# An antibody Fv against a Bacteroidota thioredoxin family protein

The surface covered by this Fv, on a thioredoxin family protein from Bacteroidota, took in neighbouring helices rich in glutamate, a loop running into a strand, and the C-terminal tail. All structures and outcomes here were computed from models of the interface, and none was measured.

Target: MTTEMLQLTLDATASSKAILVYFFSDHCAPCQSLRPKVDALLKEEFPQMKLMLIDSEKHPEVTAHFQVFANPTLLVYFEGHEHYRLSKYVSIPQLETAVERPYSLLFDN

Starting Fv: VH: QVQLQQSGGGLVQPGGSMKIFCAASGFTNFPPYMDWVRQSPEKGLEWVAEIKKNYDNTETYYAESVKGRFTITRDDSKSRMSLQMNSLRAEDTGIYYCSGKRGRQIYWGQGTTVTVSS VL: DIQLTQTPLSLPVSLGDQASISCRSSQSVVSLYSSNSLHWYLQKPGQSPKLLIYKASNRASGVPDRFSGSGSGTDFTLKISSVEAEDLGVYFCSQRVSGLTFGGGTKLEIK

Backbone model:
């Protein structure tokens, strides 16, 4: 059952120029407060970056594969490679700093 | 160096139609946020329409004054945006700018004049 | 939509003077990810607008240090510490938090 989500996630990270993989759970209050801020940041500043949401409780095979140990965890992928990850104490300034330069190199000439 | 180059425009009679264009040079991807903004002595800078592209869909928005008469479209394979203007009125007269947003960078075309007059 | 009100409408100055331009918004321009999303443009005669300041206080590339922006929420100010001839034109504030709207403009001109 859950192999479909792992395959979808692997395909997305391999094929997307820029993708943020967001691991969350329904019982993670920090995840719920952070999610709308991440959505707004990507929409406004990084619109070509895809957002993929993984429910860690529903998809333990995905968390195991990517070695995700905490919620929230954000994996920053560019051109099939993980460039950075943020866990636990995620702030929007940290995420923006991690994304800004590689995103600019890909999309802003 | 990214440049937005506009084309089209000119004189048209009231009730007529016109299409204006905005093309990008200097990059392969058109900016994901593209707008038309017009300028007149009476109203200053006035937003007209917006077309946004994210990773899997495209959204369009229109000022109330042009809704139903104007259509914004984009073709990213050609790095081009257009504005189809139908049922033109005298108050649509002005300089039309395209403007694009890519991250923190904001680009403006040179402007093209649309004059709606008999 | 958020309305932007600029003052003054016309600002005559001598070269070397300090200039100050105000922009007031009808609603807060602070977004969920916490940046003042107010921008300043200069439009010189016969030209399209060019970005000077983004997110209230950040100078765009190539903009001289004599330009500075400040403010938050609903009240914003653009200052020019020492006006030069190339600074003449019309200054606009803009926002994109709710609709894309512009201030009415402030014409900076030599006395």
């Amino acid at each position: 059952m859950t192999t479909e989500m792992l395959q979808l996630t692997l395909d997305a990270t391999a094929s997307s120029k820029a993708i943020l993989v967001y691991f969350f759970s329904d019982h993670c209050a920090p995840c719920q407060s952070l999610r709308p801020k991440v959505d707004a940041l990507l929409k406004e500043e990084f619109p070509q970056m895809k957002l993929m949401l993984i429910d860690s409780e529903k998809h333990p095979e995905v968390t195991a594969h990517f070695q995700v140990f905490a919620n929230p965890t954000l994996l920053v992928y560019f051109e099939g490679h993980e460039h950075y990850r943020l866990s636990k104490y995620v702030s929007i300034p940290q995420l923006e700093t991690a994304v800004e330069r590689p995103y600019s190199l890909l999309f802003d000439n | 160096q990214v440049q937005l180059q506009q084309s089209g425009g000119g004189l048209v009679q009231p009730g007529g139609s016109m299409k204006i264009f905005c093309a990008a040079s200097g990059f392969t991807n058109f900016p994901p946020y593209m707008d038309w903004v017009r300028q007149s002595p009476e109203k200053g800078l006035e937003w007209v329409a917006e077309i946004k592209k994210n990773y899997d869909n495209t959204e369009t928005y229109y000022a109330e004054s042009v809704k139903g008469r104007f259509t914004i479209t984009r073709d990213d394979s050609k790095s081009r945006m257009s504005l189809q203007m139908n049922s033109l009125r005298a108050e649509d007269t002005g300089i039309y700018y395209c403007s694009g947003k890519r991250g923190r960078q904001i680009y403006w075309g040179q402007g093209t004049t649309v004059t709606v007059s008999s | 939509d958020i309305q932007l009100t600029q003052t003054p409408l016309s600002l005559p100055v001598s070269l070397g003077d300090q200039a100050s331009i105000s922009c007031r918004s009808s609603q807060s321009v602070v977004s969920l990810y916490s940046s003042n999303s107010l921008h300043w443009y200069l439009q010189k005669p016969g030209q399209s607008p060019k970005l000077l300041i983004y997110k209230a206080s950040n100078r765009a590339s190539g903009v001289p240090d004599r330009f500075s922006g400040s403010g938050s929420g609903t009240d914003f100010t653009l200052k020019i510490s020492s006006v030069e001839a190339e600074d003449l034109g019309v200054y606009f504030c803009s926002q994109r938090v709710s609709g894309l709207t512009f201030g009415g403009g402030t014409k900076l001109e030599i006395k």

Numbering is sequential along each chain, with no antibody scheme applied. Binder residues are labelled heavy or light, and all others belong to the target. Each step was made on the best design so far, called the reference, and compared with it.

## The helical face and the tail

Step 1 combined heavy N54M/Y55Q with light Y33L. Heavy N54 had grazed P47 and Q48, heavy Y55 had rested on K50, and light Y33 had lain against A40, L41, E44, E45 and I92, hydrogen-bonding to E45. Predicted affinity stood below that of the reference, the starting design. The model could not place the variant reliably. Losing the tyrosines was a plausible cause, but no change was isolated.

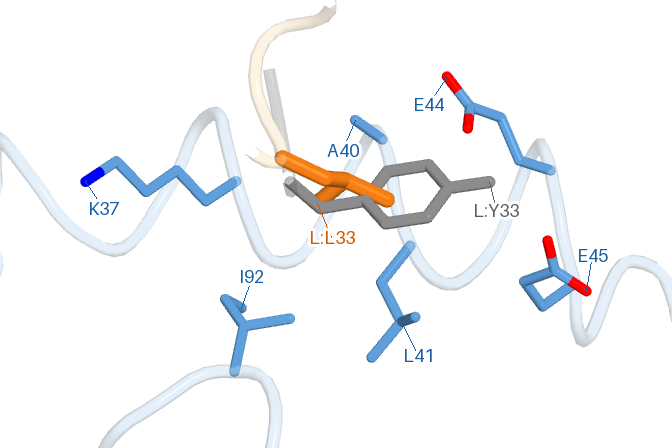
Light Y33L beside target K37, A40, L41, E44, E45 and I92, with the old side chain gray, the new one orange and target residues blue. These views use one predicted model apiece and draw its polar contacts as dashes; a bond that most other predictions lack is treated as absent in the text.

Step 2, heavy F27K, replaced a CDR-H1 ring that only brushed N109. The variant's affinity was estimated to be lower. Again no dependable pose emerged. So faint a contact explained little, though the ring may have supported the loop's shape.

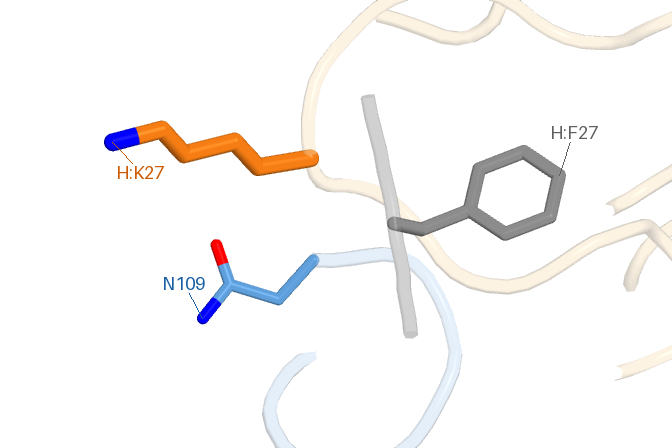
Heavy F27K near target N109.

Step 3, heavy R104H, replaced a CDR-H3 arginine salt-bridged to E100. The variant was predicted to bind more strongly and became the reference. Histidine hydrogen-bonded to E100 and the pose shifted: heavy Y55 reached Q48, while heavy P32 left it and heavy K101 lost a bond to the E44 backbone. A shorter partner for E100 may have let the Fv settle better.

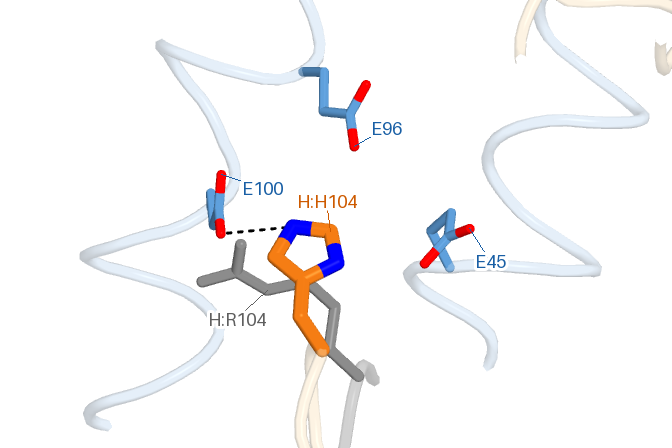
Heavy R104H with target E45, E96 and E100.

Step 4, heavy G103L, added a side chain where glycine had scarcely met E45 and D108. Its computed effect was to improve binding, and it was kept. Leucine packed against F46 and E100, and heavy Y33 traded its P47 contact for a hydrogen bond to E44. The leucine likely covered nonpolar surface that glycine had left bare.

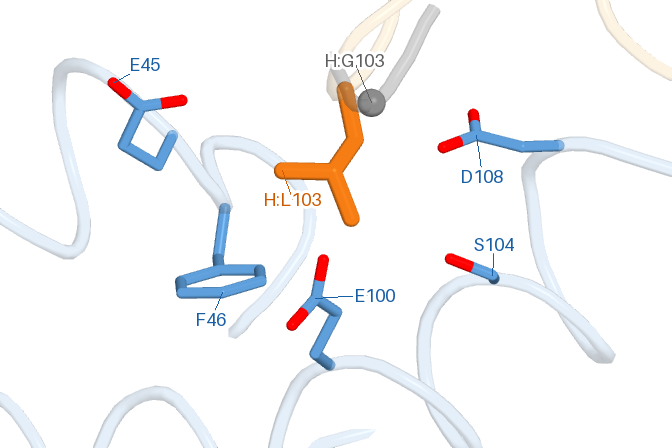
Heavy G103L among target E45, F46, E100, S104 and D108.

## The P47 loop and the helix before it

Step 5 was heavy N29T/Y55N. Heavy N29 had bonded to the F107 backbone, while heavy Y55, in CDR-H2, had lain on Q48 and K50 and paired backbones with P47. The models made this a downgrade to binding. Both new residues only skimmed the target, and heavy K52 lost its bond to the K43 backbone. Either change could have been responsible.

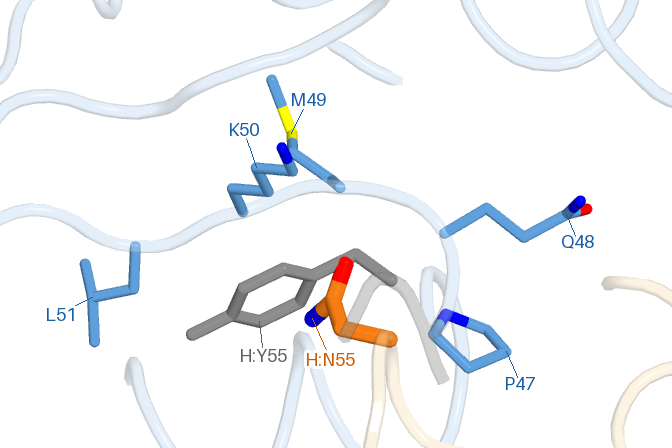
Heavy Y55N along target P47, Q48, M49, K50 and L51.

Step 6 was heavy N57S/K101R/Q105N. Heavy N57 had no lasting contact, heavy K101 had engaged the E44 backbone and formed a salt bridge with E45, and heavy Q105 had brushed D108. Predicted affinity stood level with the reference, which was retained. Arginine kept the backbone bond and moved the salt bridge to E44, while the other new residues stayed clear. One ion pair had apparently substituted for another.

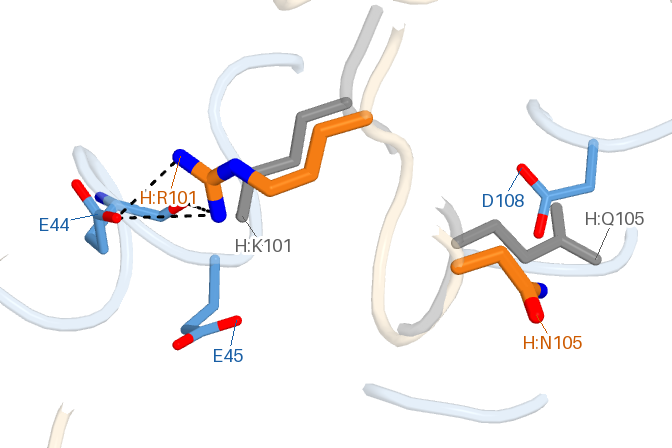
Heavy K101R/Q105N with target E44, E45 and D108.

Step 7, light L32V, shortened a CDR-L1 side chain resting on P36, K37 and A40. Affinity was estimated to be close to that of the reference, and leucine stayed. Valine still met K37 and A40, suggesting that reaching P36 added little.

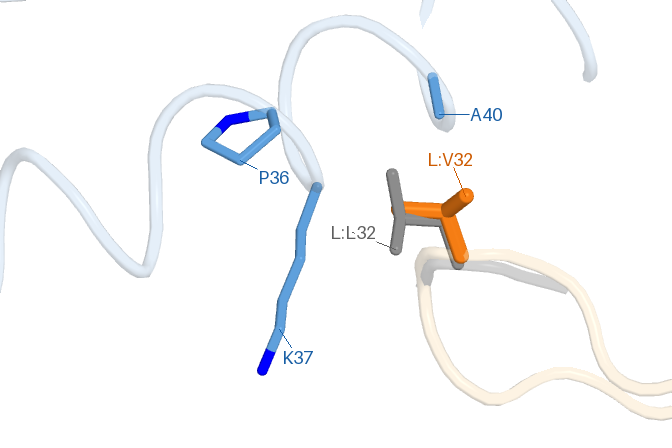
Light L32V against target P36, K37 and A40.

Step 8, heavy Y55S, removed the ring lying on Q48 and K50, at the residue whose backbone bonded to P47. The variant was expected to bind less strongly. Serine still touched Q48 and K50, but the backbone bond disappeared, and a new salt bridge from heavy D56 to K50 did not compensate. A broad ring probably helped hold the two backbones together.

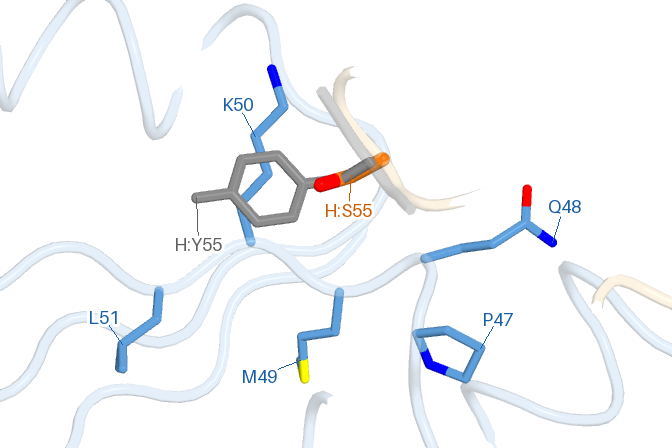
Heavy Y55S along target P47, Q48, M49, K50 and L51.

Step 9, heavy K52Y, replaced the CDR-H2 lysine bonded to the K43 backbone. Its predicted effect was to reduce binding sharply. The complex could no longer be modelled with confidence. Lysine suits the exposed carbonyls near a helix end, and a rigid, bulky tyrosine may have both lost that bond and crowded the site.

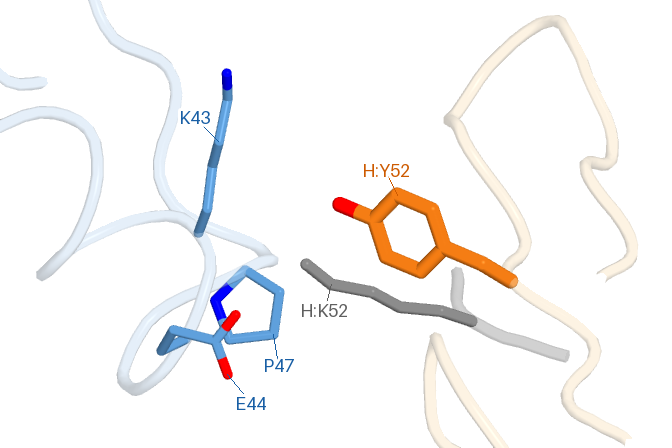
Heavy K52Y, laid onto the earlier design's pose, near target K43, E44 and P47.

## Between the tail and the loop

Step 10, heavy R102Q, replaced a CDR-H3 arginine that leaned on D108 and bonded to its backbone. This counted as a predicted upgrade and was carried forward. Glutamine packed on F107 and bonded to that backbone instead, while heavy T28 gained a bond to N109 and heavy L103 reached S104. The shorter, neutral side chain perhaps let the tail lie closer.

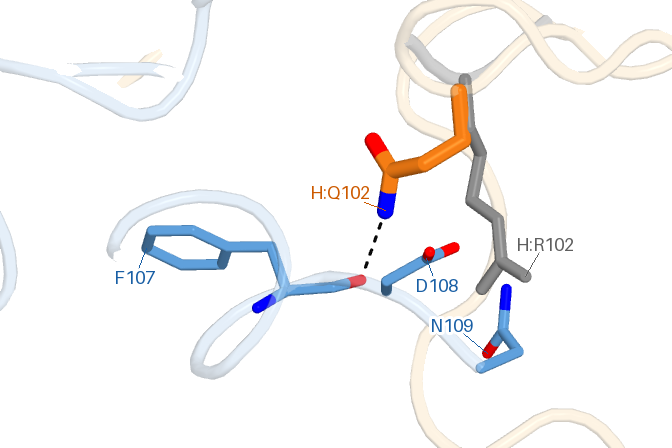
Heavy R102Q beside target F107, D108 and N109.

Step 11, heavy K53L, altered a residue in glancing contact with P47 and Q48. Computed affinity stood below that of the reference. Leucine was just as peripheral, but heavy Y33 shifted its bonding from E44 to K43 and heavy N29 lost a bond to the L106 backbone. The local contacts offered no explanation, so the effect may have been indirect.

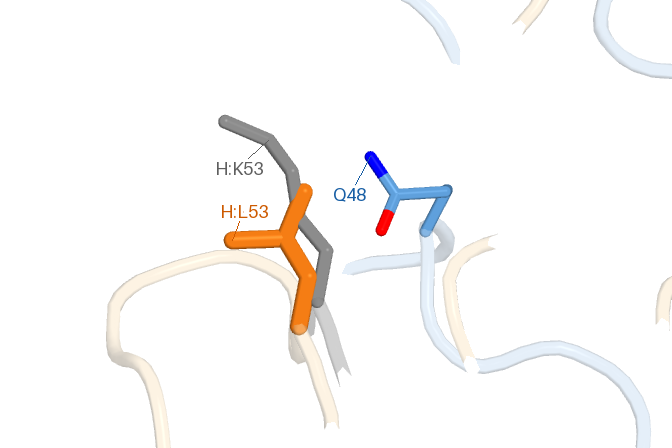
Heavy K53L near target Q48.

Step 12, heavy T28Q, lengthened a residue whose backbone bonded to N109. The variant's affinity was estimated to be near that of the reference, so it was not adopted. Glutamine kept the bond and added packing on N109, evidently too little to matter.

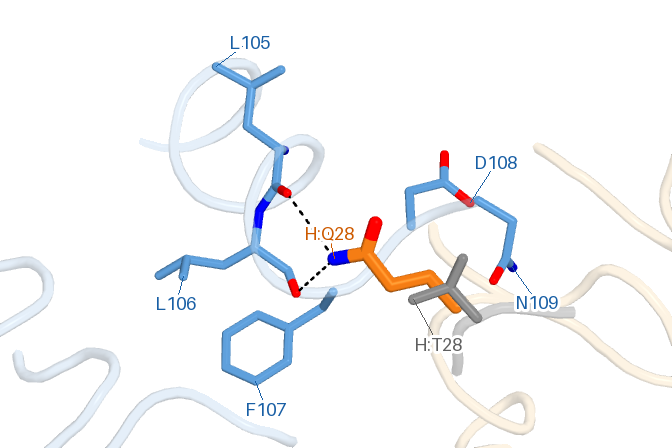
Heavy T28Q beside the target tail, L105 to N109.

Step 13 was heavy T28K/P32D/Y107W. Heavy T28 had made that bond to N109, heavy P32 had rested on P47, and heavy Y107 had grazed D108 and N109. The variant was predicted to bind more strongly and became the reference. Lysine and tryptophan both packed on N109. Aspartate kept the P47 contact and hydrogen-bonded to Q48, as did the backbone of heavy K53. Closer contact with both tail and loop probably helped, though the credit could not be divided.

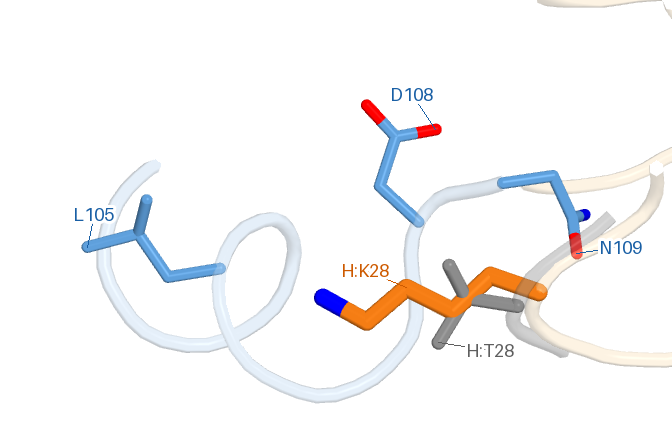
Heavy T28K with target L105, D108 and N109.

Step 14 was heavy F30L/Y33F. Heavy F30 had no steady contact, and heavy Y33 had bonded to the side chain and backbone of E44. The modelled effect was to improve binding, and both changes were kept. Phenylalanine packed on E44 and P47, and leucine brushed N109. Heavy D32 gained a bond to target Y103 and heavy K101 a salt bridge with E45, while heavy N29 left F107. The hydroxyl thus seemed dispensable, but neither change was tested alone.

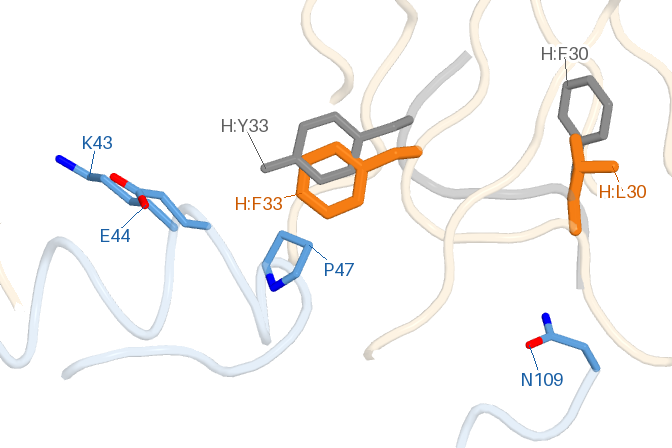
Heavy F30L/Y33F with target K43, E44, P47 and N109.

## Across the helices, tail and strand

Step 15 was heavy F27Y/D32G/L103E. Heavy F27 had packed on N109, heavy D32 had met P47 and bonded to Q48 and target Y103, and heavy L103 had nestled against target F46, Y103 and S104. The prediction was a large downgrade. In a different pose, tyrosine and glycine lost steady contact, and glutamate only skimmed P47, Q48 and F107. A charge on the nonpolar patch was a likely cause, though not an isolated one.

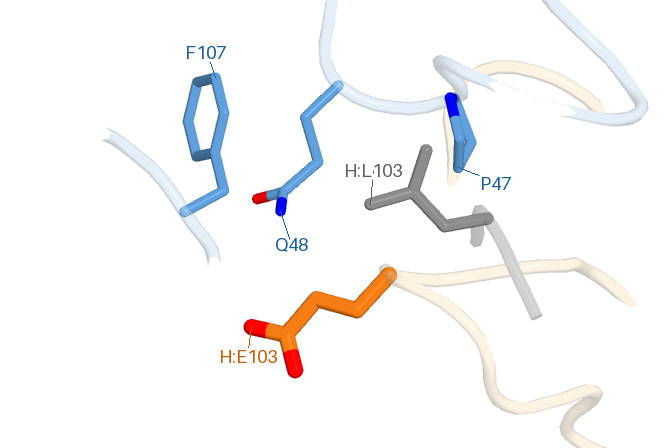
Heavy L103E near target P47, Q48 and F107, with the old binder laid onto the new pose.

Step 16, heavy H104E, replaced the histidine bonded to E100. Predicted affinity stood far below that of the reference. The new carboxylate sat close to E100, and heavy N29, heavy W107 and light L32 all lost contacts. Repulsion between like charges probably unsettled the wider interface.

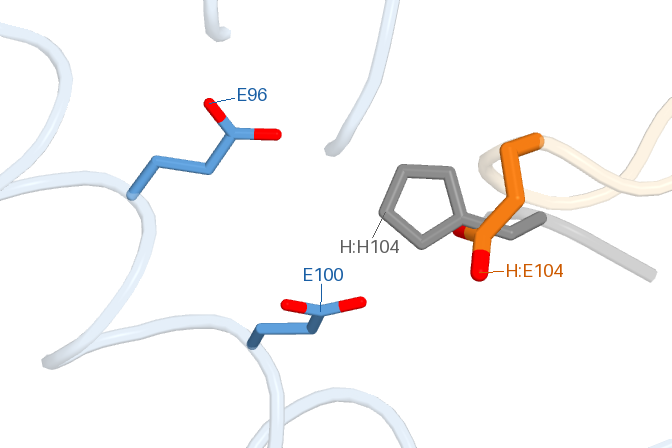
Heavy H104E facing target E96 and E100.

Step 17 combined heavy F27H/D32S with light Y33L. Heavy F27 had touched N109, heavy D32 had engaged P47, Q48 and target Y103, and light Y33 had spanned K37, A40, L41, E44 and I92 while bonding to E45. Affinity was estimated to be lower. Histidine left N109, serine lost target Y103, and leucine gave up I92 and E45. Heavy N29 also lost bonds to the tail. Any of these losses may have contributed.

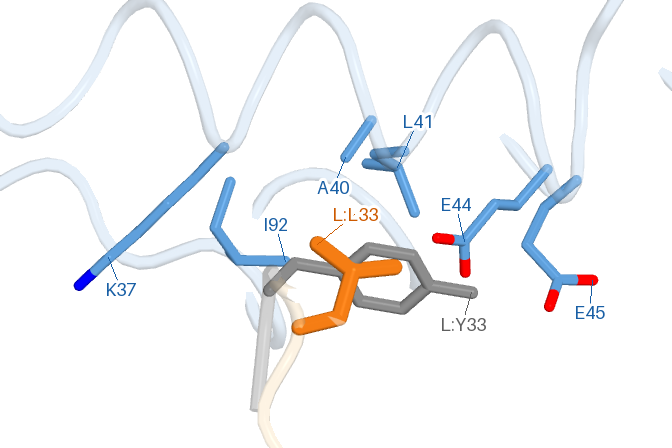
Light Y33L against target K37, A40, L41, E44, E45 and I92.

Step 18, heavy Y55W, enlarged the ring lying on Q48, M49 and K50, at the residue backbone-bonded to P47. The variant was expected to bind about as strongly, and tyrosine stayed. Tryptophan reproduced all those contacts, suggesting that a broad aromatic face mattered more than the hydroxyl.

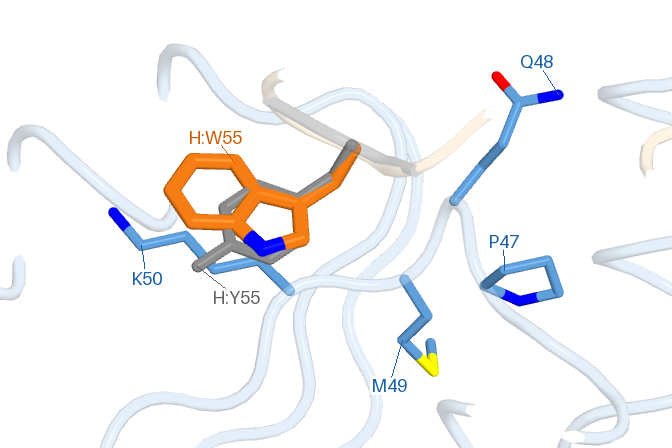
Heavy Y55W along target P47, Q48, M49 and K50.

## The whole interface

The best design came from step 14 and carried heavy T28K/F30L/P32D/Y33F/R102Q/G103L/R104H/Y107W, with the light chain unchanged. It was predicted to bind far better than the start, with a confidently modelled interface.

Final Fv: VH: QVQLQQSGGGLVQPGGSMKIFCAASGFKNLPDFMDWVRQSPEKGLEWVAEIKKNYDNTETYYAESVKGRFTITRDDSKSRMSLQMNSLRAEDTGIYYCSGKQLHQIWWGQGTTVTVSS VL: DIQLTQTPLSLPVSLGDQASISCRSSQSVVSLYSSNSLHWYLQKPGQSPKLLIYKASNRASGVPDRFSGSGSGTDFTLKISSVEAEDLGVYFCSQRVSGLTFGGGTKLEIK

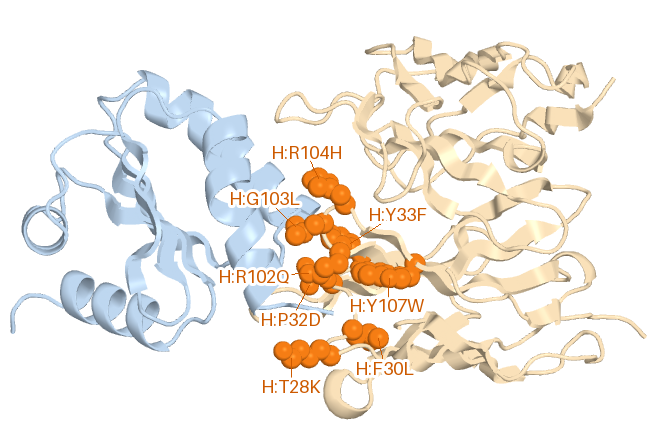
The final complex, with the target pale blue, the binder pale orange and side chains that differ from the start as orange spheres.

In CDR-H3, the predictions favored leucine at heavy 103 against F46, histidine at heavy 104 facing E100, and glutamine over arginine at heavy 102 by the tail. In CDR-H2, they favored lysine at heavy 52 and 53 and a large aromatic at heavy 55 along Q48 to K50.

Less directly supported were the cations near E45 (heavy K101 and light K55), light Y33 across the helices, heavy D32 and F33 around P47, and heavy F27, K28, N29 and W107 along the tail. Heavy 28 and light 32 each tolerated another side chain.

The predictions argued most strongly against an acid facing E100 and a tyrosine at heavy 52. They also disfavored a small residue at heavy 55, leucine at heavy 53, lysine at heavy 27 and, less certainly, a charge at heavy 103.